The target is a DUF4878 domain-containing protein from Bacteroidales: MTRPTILTWLLSVCMSISVTTSCGTDTQANKEQSKPLPPLITKEQIKEIYSLYIQKDYAAYADEMLSCDDKPESYKRQIAILLEQHATEHAEEEGNVTGFEVNTIKPQANGQAAEVYLNITYANGNTEEIQLLFIHDGLRWRLR

The starting binder is a nanobody, numbered sequentially along its chain: EVQLVESGGGLVQAGGSLRLSCVASGITLNDGISAWYRQPPGNERDWVATILGKATGYADSVKGRFTVSRDNAKNTLYLQMNSLEPEDTATYYCWDNWNDIWGQGTLVTVSS

Backbone model:
Amino acid sequence: MTRPTILTWLLSVCMSISVTTSCGTDTQANKEQSKPLPPLITKEQIKEIYSLYIQKDYAAYADEMLSCDDKPESYKRQIAILLEQHATEHAEEEGNVTGFEVNTIKPQANGQAAEVYLNITYANGNTEEIQLLFIHDGLRWRLR
Amino acid sequence: EVQLVESGGGLVQAGGSLRLSCVASGITLNDGISAWYRQPPGNERDWVATILGKATGYADSVKGRFTVSRDNAKNTLYLQMNSLEPEDTATYYCWDNWNDIWGQGTLVTVSS
Repeated sequence: MTRPTILTWLLSVCMSISVTTSCGTDTQANKEQSKPLPPLITKEQIKEIYSLYIQKDYAAYADEMLSCDDKPESYKRQIAILLEQHATEHAEEEGNVTGFEVNTIKPQANGQAAEVYLNITYANGNTEEIQLLFIHDGLRWRLR
Repeated sequence: EVQLVESGGGLVQAGGSLRLSCVASGITLNDGISAWYRQPPGNERDWVATILGKATGYADSVKGRFTVSRDNAKNTLYLQMNSLEPEDTATYYCWDNWNDIWGQGTLVTVSS
């Protein structure tokens, strides 16, 4: 019996998600030309962000999401509510998350994105592999 | 080849109903975050509804009247719109978070 969480996204990915900041600023364009490729995302950075979700700090987790940038507070609040509802429904089926590990980090060729696979352990003893996508926004790694 | 295509828009009288569809191709919608937005004529694109797994959320202006749903077998996101008001006149767009893609939009016009 399949548990359709983030894991169900893995099998349909046949595209690269690449976000550059080269055209997204109203500041002087010359600043963008001097940036080297960012360092790859680390396990520590991934754990820091995903721990927000585990600690049920859904507002902080939503702040890490690129899709919440430049959105009104009412939208961000709704996303946090949806994250809480989703996590609660999953916890009713499997129990709370009791641990997670970063399994695999697959950087994309452009150096601006990384597919990250986590192994999640639940209170009922079940495990699940989930996929996250991180995008570098020119300053730091963000959740997609 | 990767795209979202909305359909189901049109002219409808106030109090009427419409069902919008958003068919994904080249990608698979999943239990992640997908949403409907709308852009009234001459205005900014406004959030309408979001689905995450089975969880759904709505802007206050549409709560109780609109229902978002997803049929993963048909790779399609839906928006059922009931009790339509002239203020619902807009181009409606679907959006998928994982792929960060938008559809082309479908125009809904609600006449008084």

Nothing here has been made or tested; all structures and binding outcomes are computed predictions.

Trial 1. What is the net effect of D100R on predicted binding?

Prediction: A large loss. The binder's Asp100, in CDR3, forms a salt bridge with the target's Arg144. With arginine there, no reliable pose emerges, probably because attraction gives way to repulsion between positive charges. The starting binder remains the working design.

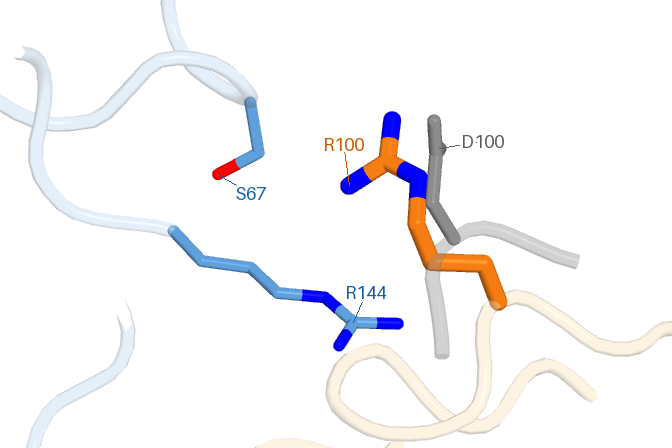
D100R near the target's Ser67 and Arg144, with the old side chain gray, the new one orange and target residues blue. These views use one predicted model apiece and draw its polar contacts as dashes; the description keeps to bonds found in a majority of the models.

Trial 2. Is the working design improved by N30D+L52F?

Prediction: It appears not; binding worsens. In CDR1, Asn30 has no lasting contact, and aspartate only grazes the target's Thr8 and Leu11. In CDR2, phenylalanine meets the same target helix residues as Leu52: Leu82, Leu83 and His86. The ring may fit less comfortably, but the contacts do not explain the loss. Neither replacement is kept.

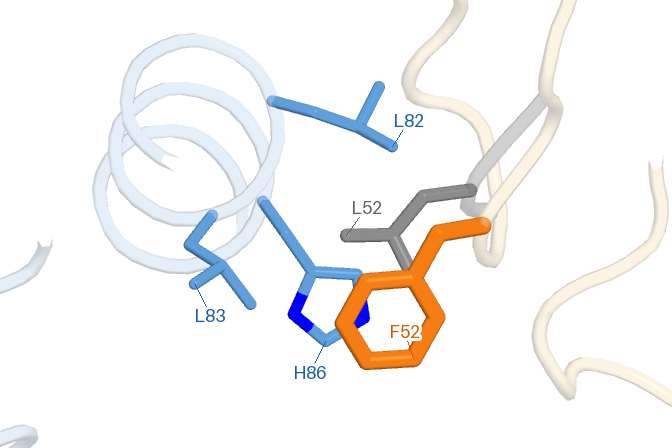
L52F beside the target's Leu82, Leu83 and His86.

Trial 3. Would G32N+W98L be a gain or a loss for predicted binding?

Prediction: A loss. The binder's Trp98, in CDR3, lies against the target's Val13 and the strand residues Gln131, Leu132 and Leu133. Leucine merely brushes the target's Leu10, and the pose shifts. Asparagine in place of CDR1's Gly32 adds only a faint contact with the target's Trp9. Losing the broad aromatic ring is a plausible cause, though untested alone. The pair is dropped.

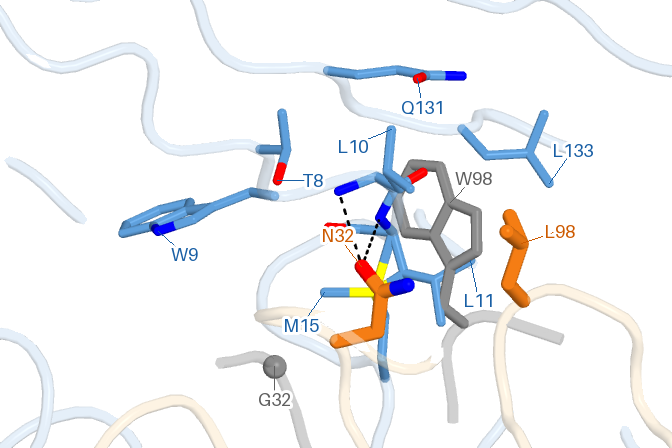
G32N+W98L with the target's Trp9, Leu10, Gln131 and Leu133.

Trial 4. Could you tell me whether G32L+N97G improves predicted affinity?

Prediction: No, affinity drops. The binder adopts a different pose, with its Leu32 against the target's Ile17. Its CDR3 residue Asn97 rests on the target's Arg144, whereas glycine only skims the target's Tyr75. Removing that side chain may loosen CDR3, but either replacement could be responsible. The working design stands.

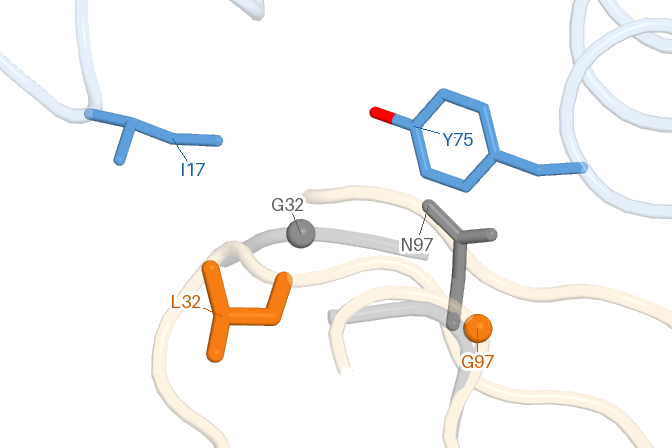
G32L+N97G near the target's Ile17 and Tyr75, with the old binder overlaid on the new pose.

Trial 5. Is the S34M+G57E variant expected to be a stronger binder than the working design, or a weaker one?

Prediction: A stronger binder. CDR2's Gly57 hardly reaches the target's Gln78 and Leu82, while glutamate settles against both. The pose shifts, and the backbone of the binder's Tyr58 gains a hydrogen bond to Gln78. Position 34, in CDR1, has no consistent contact either way. Better coverage of the helix may explain the gain, though an indirect contribution from methionine is possible. Both replacements are carried forward.

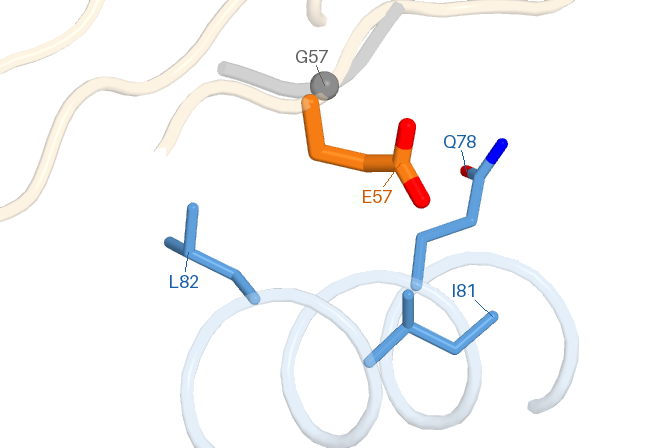
G57E beside the target's Gln78, Ile81 and Leu82.

Trial 6. Would switching to G53R+T56Y improve our hit?

Prediction: No, a setback. In CDR2, Gly53 just grazes the target's His86; arginine leans on it and forms a salt bridge with the target's Glu93. The binder's position 56 keeps its backbone hydrogen bond to the target's Gln85. These contacts do not explain the loss, although glycine's flexibility might matter to the loop. Both replacements are discarded.

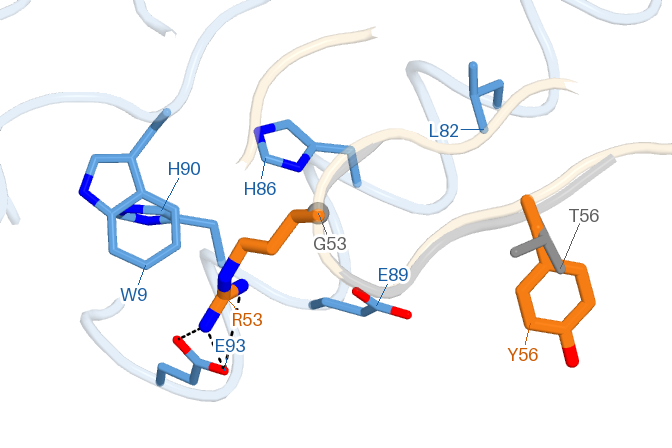
G53R+T56Y near the target's His86 and Glu93, with the old binder overlaid on the new pose.

Trial 7. What is the net effect of N99Y on predicted binding?

Prediction: A net loss. CDR3's Asn99 has no stable target contact, and tyrosine only brushes the target's Leu11. However, the pose shifts, and the binder's Asn97 loses both its packing and its hydrogen bond to the backbone of the target's Arg144. The bulky ring seems to unsettle a useful neighbor, so Asn99 stays.

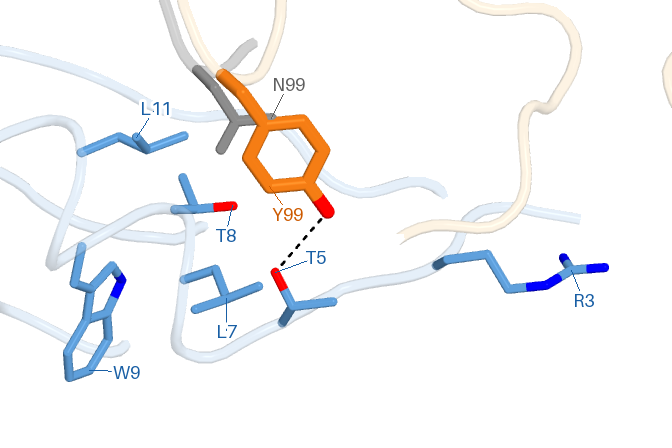
N99Y near the target's Trp9 and Leu11.

Trial 8. Is the working design improved by I33M?

Prediction: It appears so. CDR1's Ile33 scarcely reaches Met65, in a target loop, whereas methionine nestles against it. The longer, unbranched side chain probably closes a gap between two nonpolar surfaces. Met33 joins the working design.

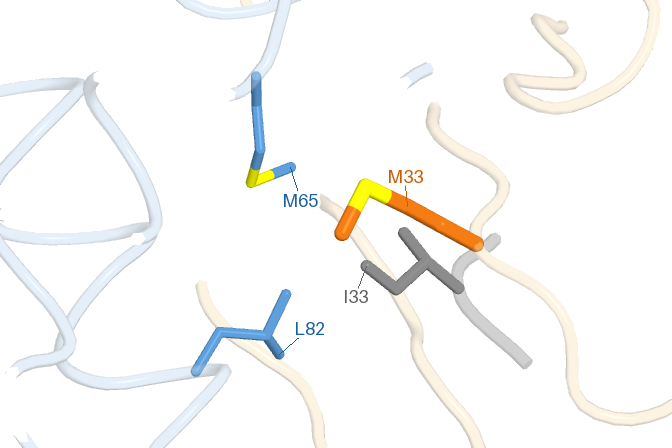
I33M with the target's Met65 and Leu82.

Trial 9. Would D31K+E57A be a gain or a loss for predicted binding?

Prediction: Neither one. Lysine gives up the contact that CDR1's Asp31 makes with the target's Ile6. Alanine at the binder's position 57 keeps the target's Leu82 but lets go of Gln78. As the pose shifts, three hydrogen bonds disappear: from the binder's Thr56 to the target's Gln85, and from its Tyr58 and Asp60 to Gln78. These bonds may contribute little, or the replacements may offset each other. The working design is unchanged.

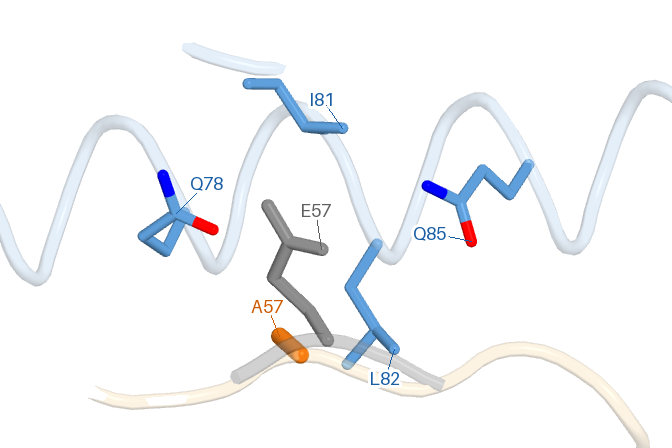
E57A beside the target's Gln78, Leu82 and Gln85.

Trial 10. Can you tell me whether A55K+E57L improves predicted affinity?

Prediction: No, affinity drops sharply. CDR2's Ala55 sits against the target's Gln85 and His86, while lysine meets Leu82 instead. The binder's Leu57 retains only the target's Gln78. In the shifted pose, the binder's Thr50 leaves Leu82, and its Thr56 and Tyr58 lose their backbone hydrogen bonds. Either replacement may keep CDR2 from seating on the helix. Neither is kept.

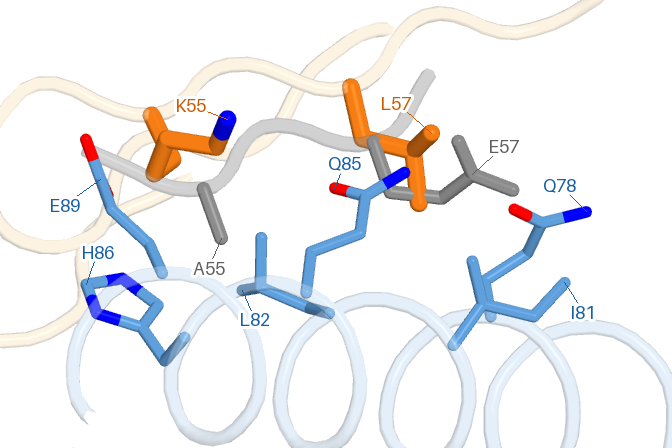
A55K+E57L along the target's Gln78, Leu82, Gln85 and His86.

Trial 11. Is the N30S+E57L variant expected to bind more strongly or more weakly?

Prediction: Much more weakly. The binder's position 30 makes no lasting contact before or after. Its Leu57 meets the target's Gln78 and Leu82, as glutamate does, but the hydrogen bonds from the binder's Thr56, Tyr58 and Asp60 vanish. Trial 9 sheds those without penalty, so they cannot be the whole explanation. Leucine, shared with trial 10, is the likelier culprit. The pair is set aside.

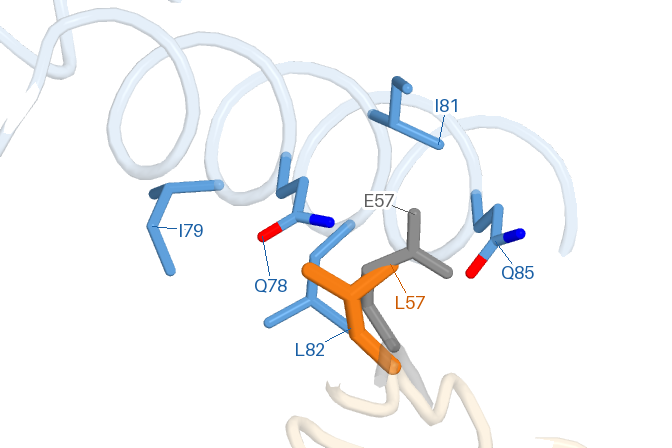
E57L beside the target's Gln78, Leu82 and Gln85.

Trial 12. Would moving to W98Y+D100R improve our hit?

Prediction: No, a major setback. The binder's Trp98 covers the target's Gln131 to Leu133, and its Asp100 pairs with the target's Arg144; the variant finds no dependable pose. D100R does this alone in trial 1, so little can be learned about tyrosine. The working design stands.

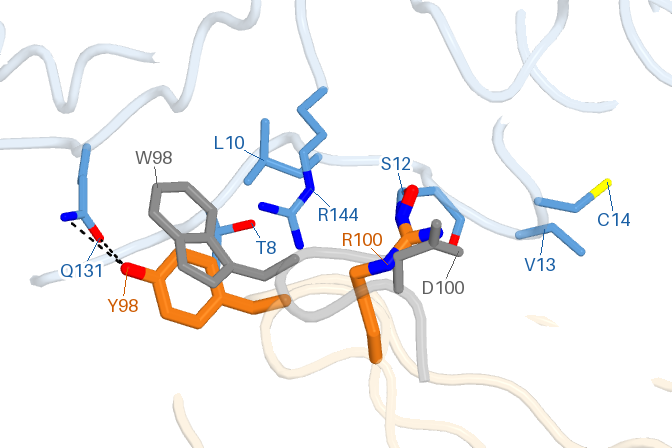
W98Y+D100R with the target's Val13, Gln131 and Arg144.

Trial 13. What is the net effect of E57V+Y58N on predicted binding?

Prediction: A net gain. Valine at the binder's position 57 keeps the target's Gln78 and Leu82 and adds Ile81. CDR2's Asn58 only grazes Gln78, without the backbone hydrogen bond that Tyr58 makes. The pose shifts, and the binder's Thr56 and Asp60 also lose their hydrogen bonds. Compact valine may fit this nonpolar patch better than leucine, whose branch lies farther out, though its effect cannot be separated from asparagine's. Both enter the working design.

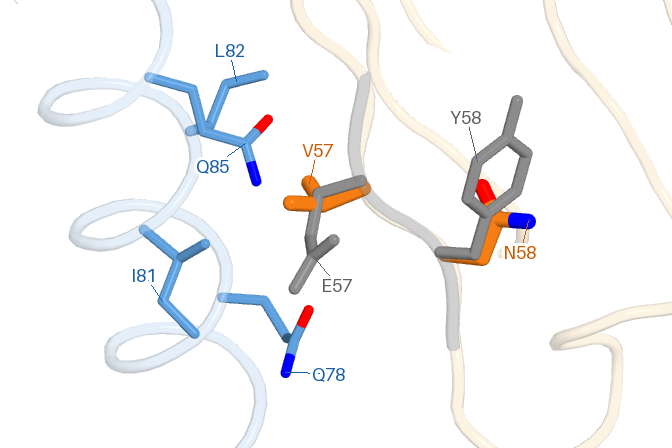
E57V+Y58N beside the target's Gln78, Ile81 and Leu82.

Trial 14. Is the working design improved by T56Y?

Prediction: It appears not; binding is about the same. Threonine and tyrosine alike only skim the target's Leu82 and Gln85. As the pose shifts, the binder's Thr50 picks up the target's Ile79 while its Ala55 loses the target's His86, perhaps an even trade. This tentatively points to G53R as the problem in trial 6, although the surrounding design differs. Thr56 stays.

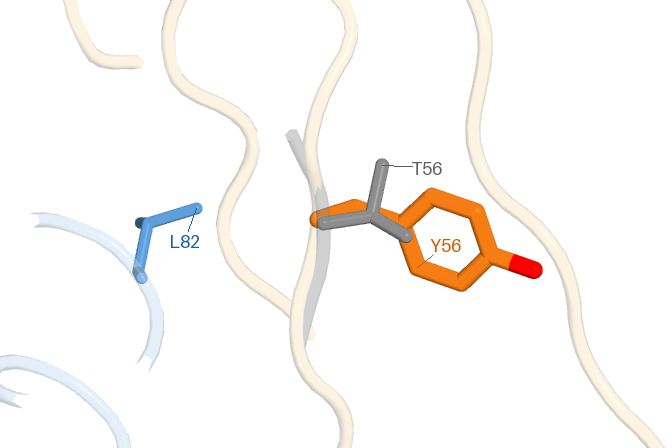
T56Y near the target's Leu82.

Trial 15. Would N30S+D100R be a gain or a loss for predicted binding?

Prediction: A large loss. The binder's position 30 again has no lasting contact, while its Arg100 replaces the salt bridge with a positive charge close to the target's Arg144. The pose shifts, separating the binder's Trp95 from the target's Ser67 and its Asn97 from Arg144. Repulsion probably dislodges CDR3, consistent with trials 1 and 12. Neither replacement is kept.

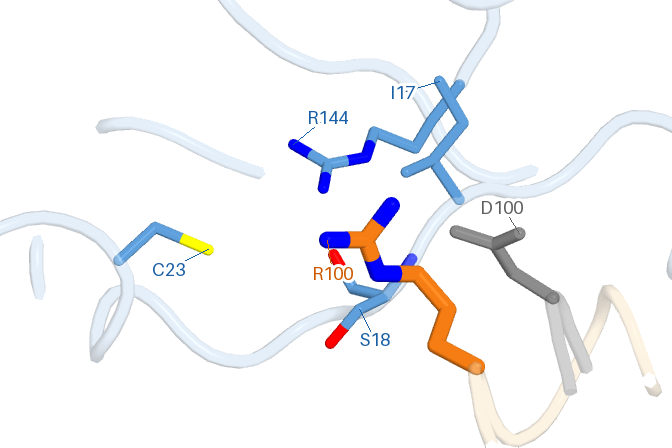
D100R with the target's Ile17, Cys23 and Arg144.

Trial 16. Could you say whether K54E improves predicted affinity?

Prediction: No, affinity is roughly steady. CDR2's Lys54 only brushes the target's Glu89, as does glutamate. Charge reversal probably matters little at such a loose contact, unlike at the binder's position 100. Lys54 stays.

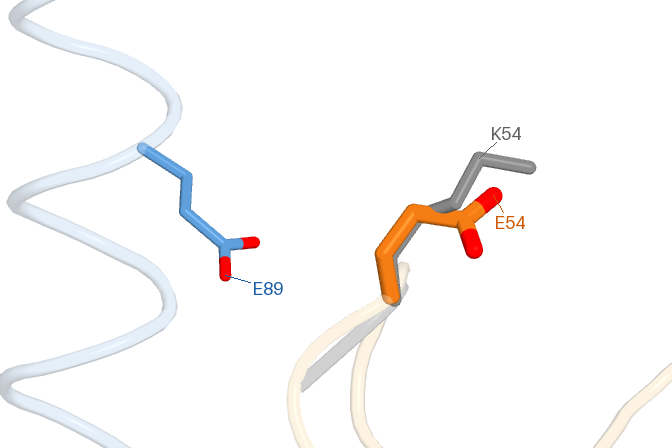
K54E near the target's Glu89.

Trial 17. Is the V57L+N97D variant expected to be a stronger binder or a weaker one?

Prediction: A far weaker one. The binder's Val57 rests on the target's Gln78, Ile81 and Leu82, and its Asn97 hydrogen bonds to the backbone of the target's Arg144. The variant has no reliable pose. Leucine again accompanies a large loss, but aspartate may contribute, since it lacks asparagine's hydrogen-donating amide. Both are discarded.

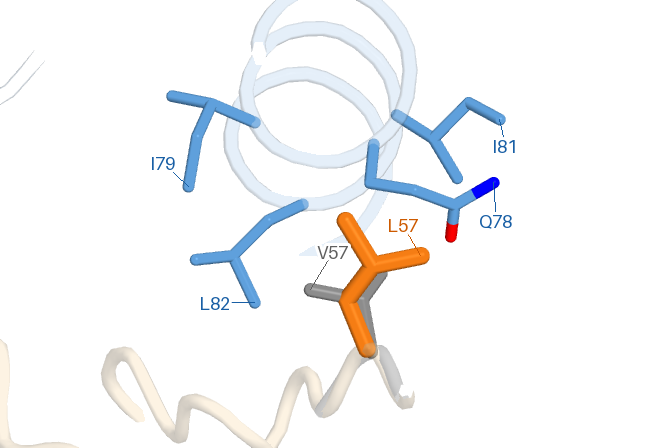
V57L beside the target's Gln78, Ile81 and Leu82, with the variant overlaid on the earlier pose.

The best design comes from trial 13 and carries I33M+S34M+G57V+Y58N. It is predicted to bind far better than the start, with a confidently modelled interface.

Its sequence is: EVQLVESGGGLVQAGGSLRLSCVASGITLNDGMMAWYRQPPGNERDWVATILGKATVNADSVKGRFTVSRDNAKNTLYLQMNSLEPEDTATYYCWDNWNDIWGQGTLVTVSS

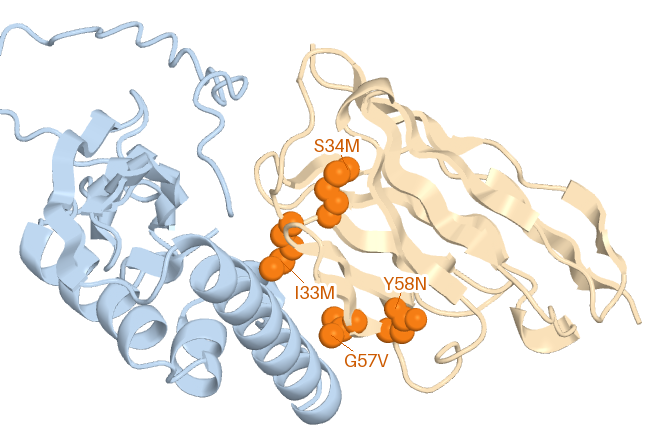
The final complex, with the target pale blue, the binder pale orange and side chains that differ from the start as orange spheres.

The predictions favor a binder that covers the target's helix from Tyr75 to His86 with largely nonpolar side chains, supplied by framework Trp47 and CDR2's Thr50, Leu52, Ala55 and Val57. The binder's position 57 seems to suit a compact side chain, and position 33 a methionine that reaches the target's Met65. In CDR3, they favor keeping Trp95 on the target's Ser67, Trp98 on its Gln131 to Leu133 strand, and both Asn97's amide and Asp100's negative charge at its Arg144.

On the binder, the predictions argue most clearly against arginine at 100 and also against tyrosine at 99. Leucine at 57 accompanies a large predicted loss every time, though always with a second replacement. Positions 54 and 56 appear tolerant, and extra hydrogen bonds or salt bridges along the target's helix do not by themselves ensure stronger predicted binding.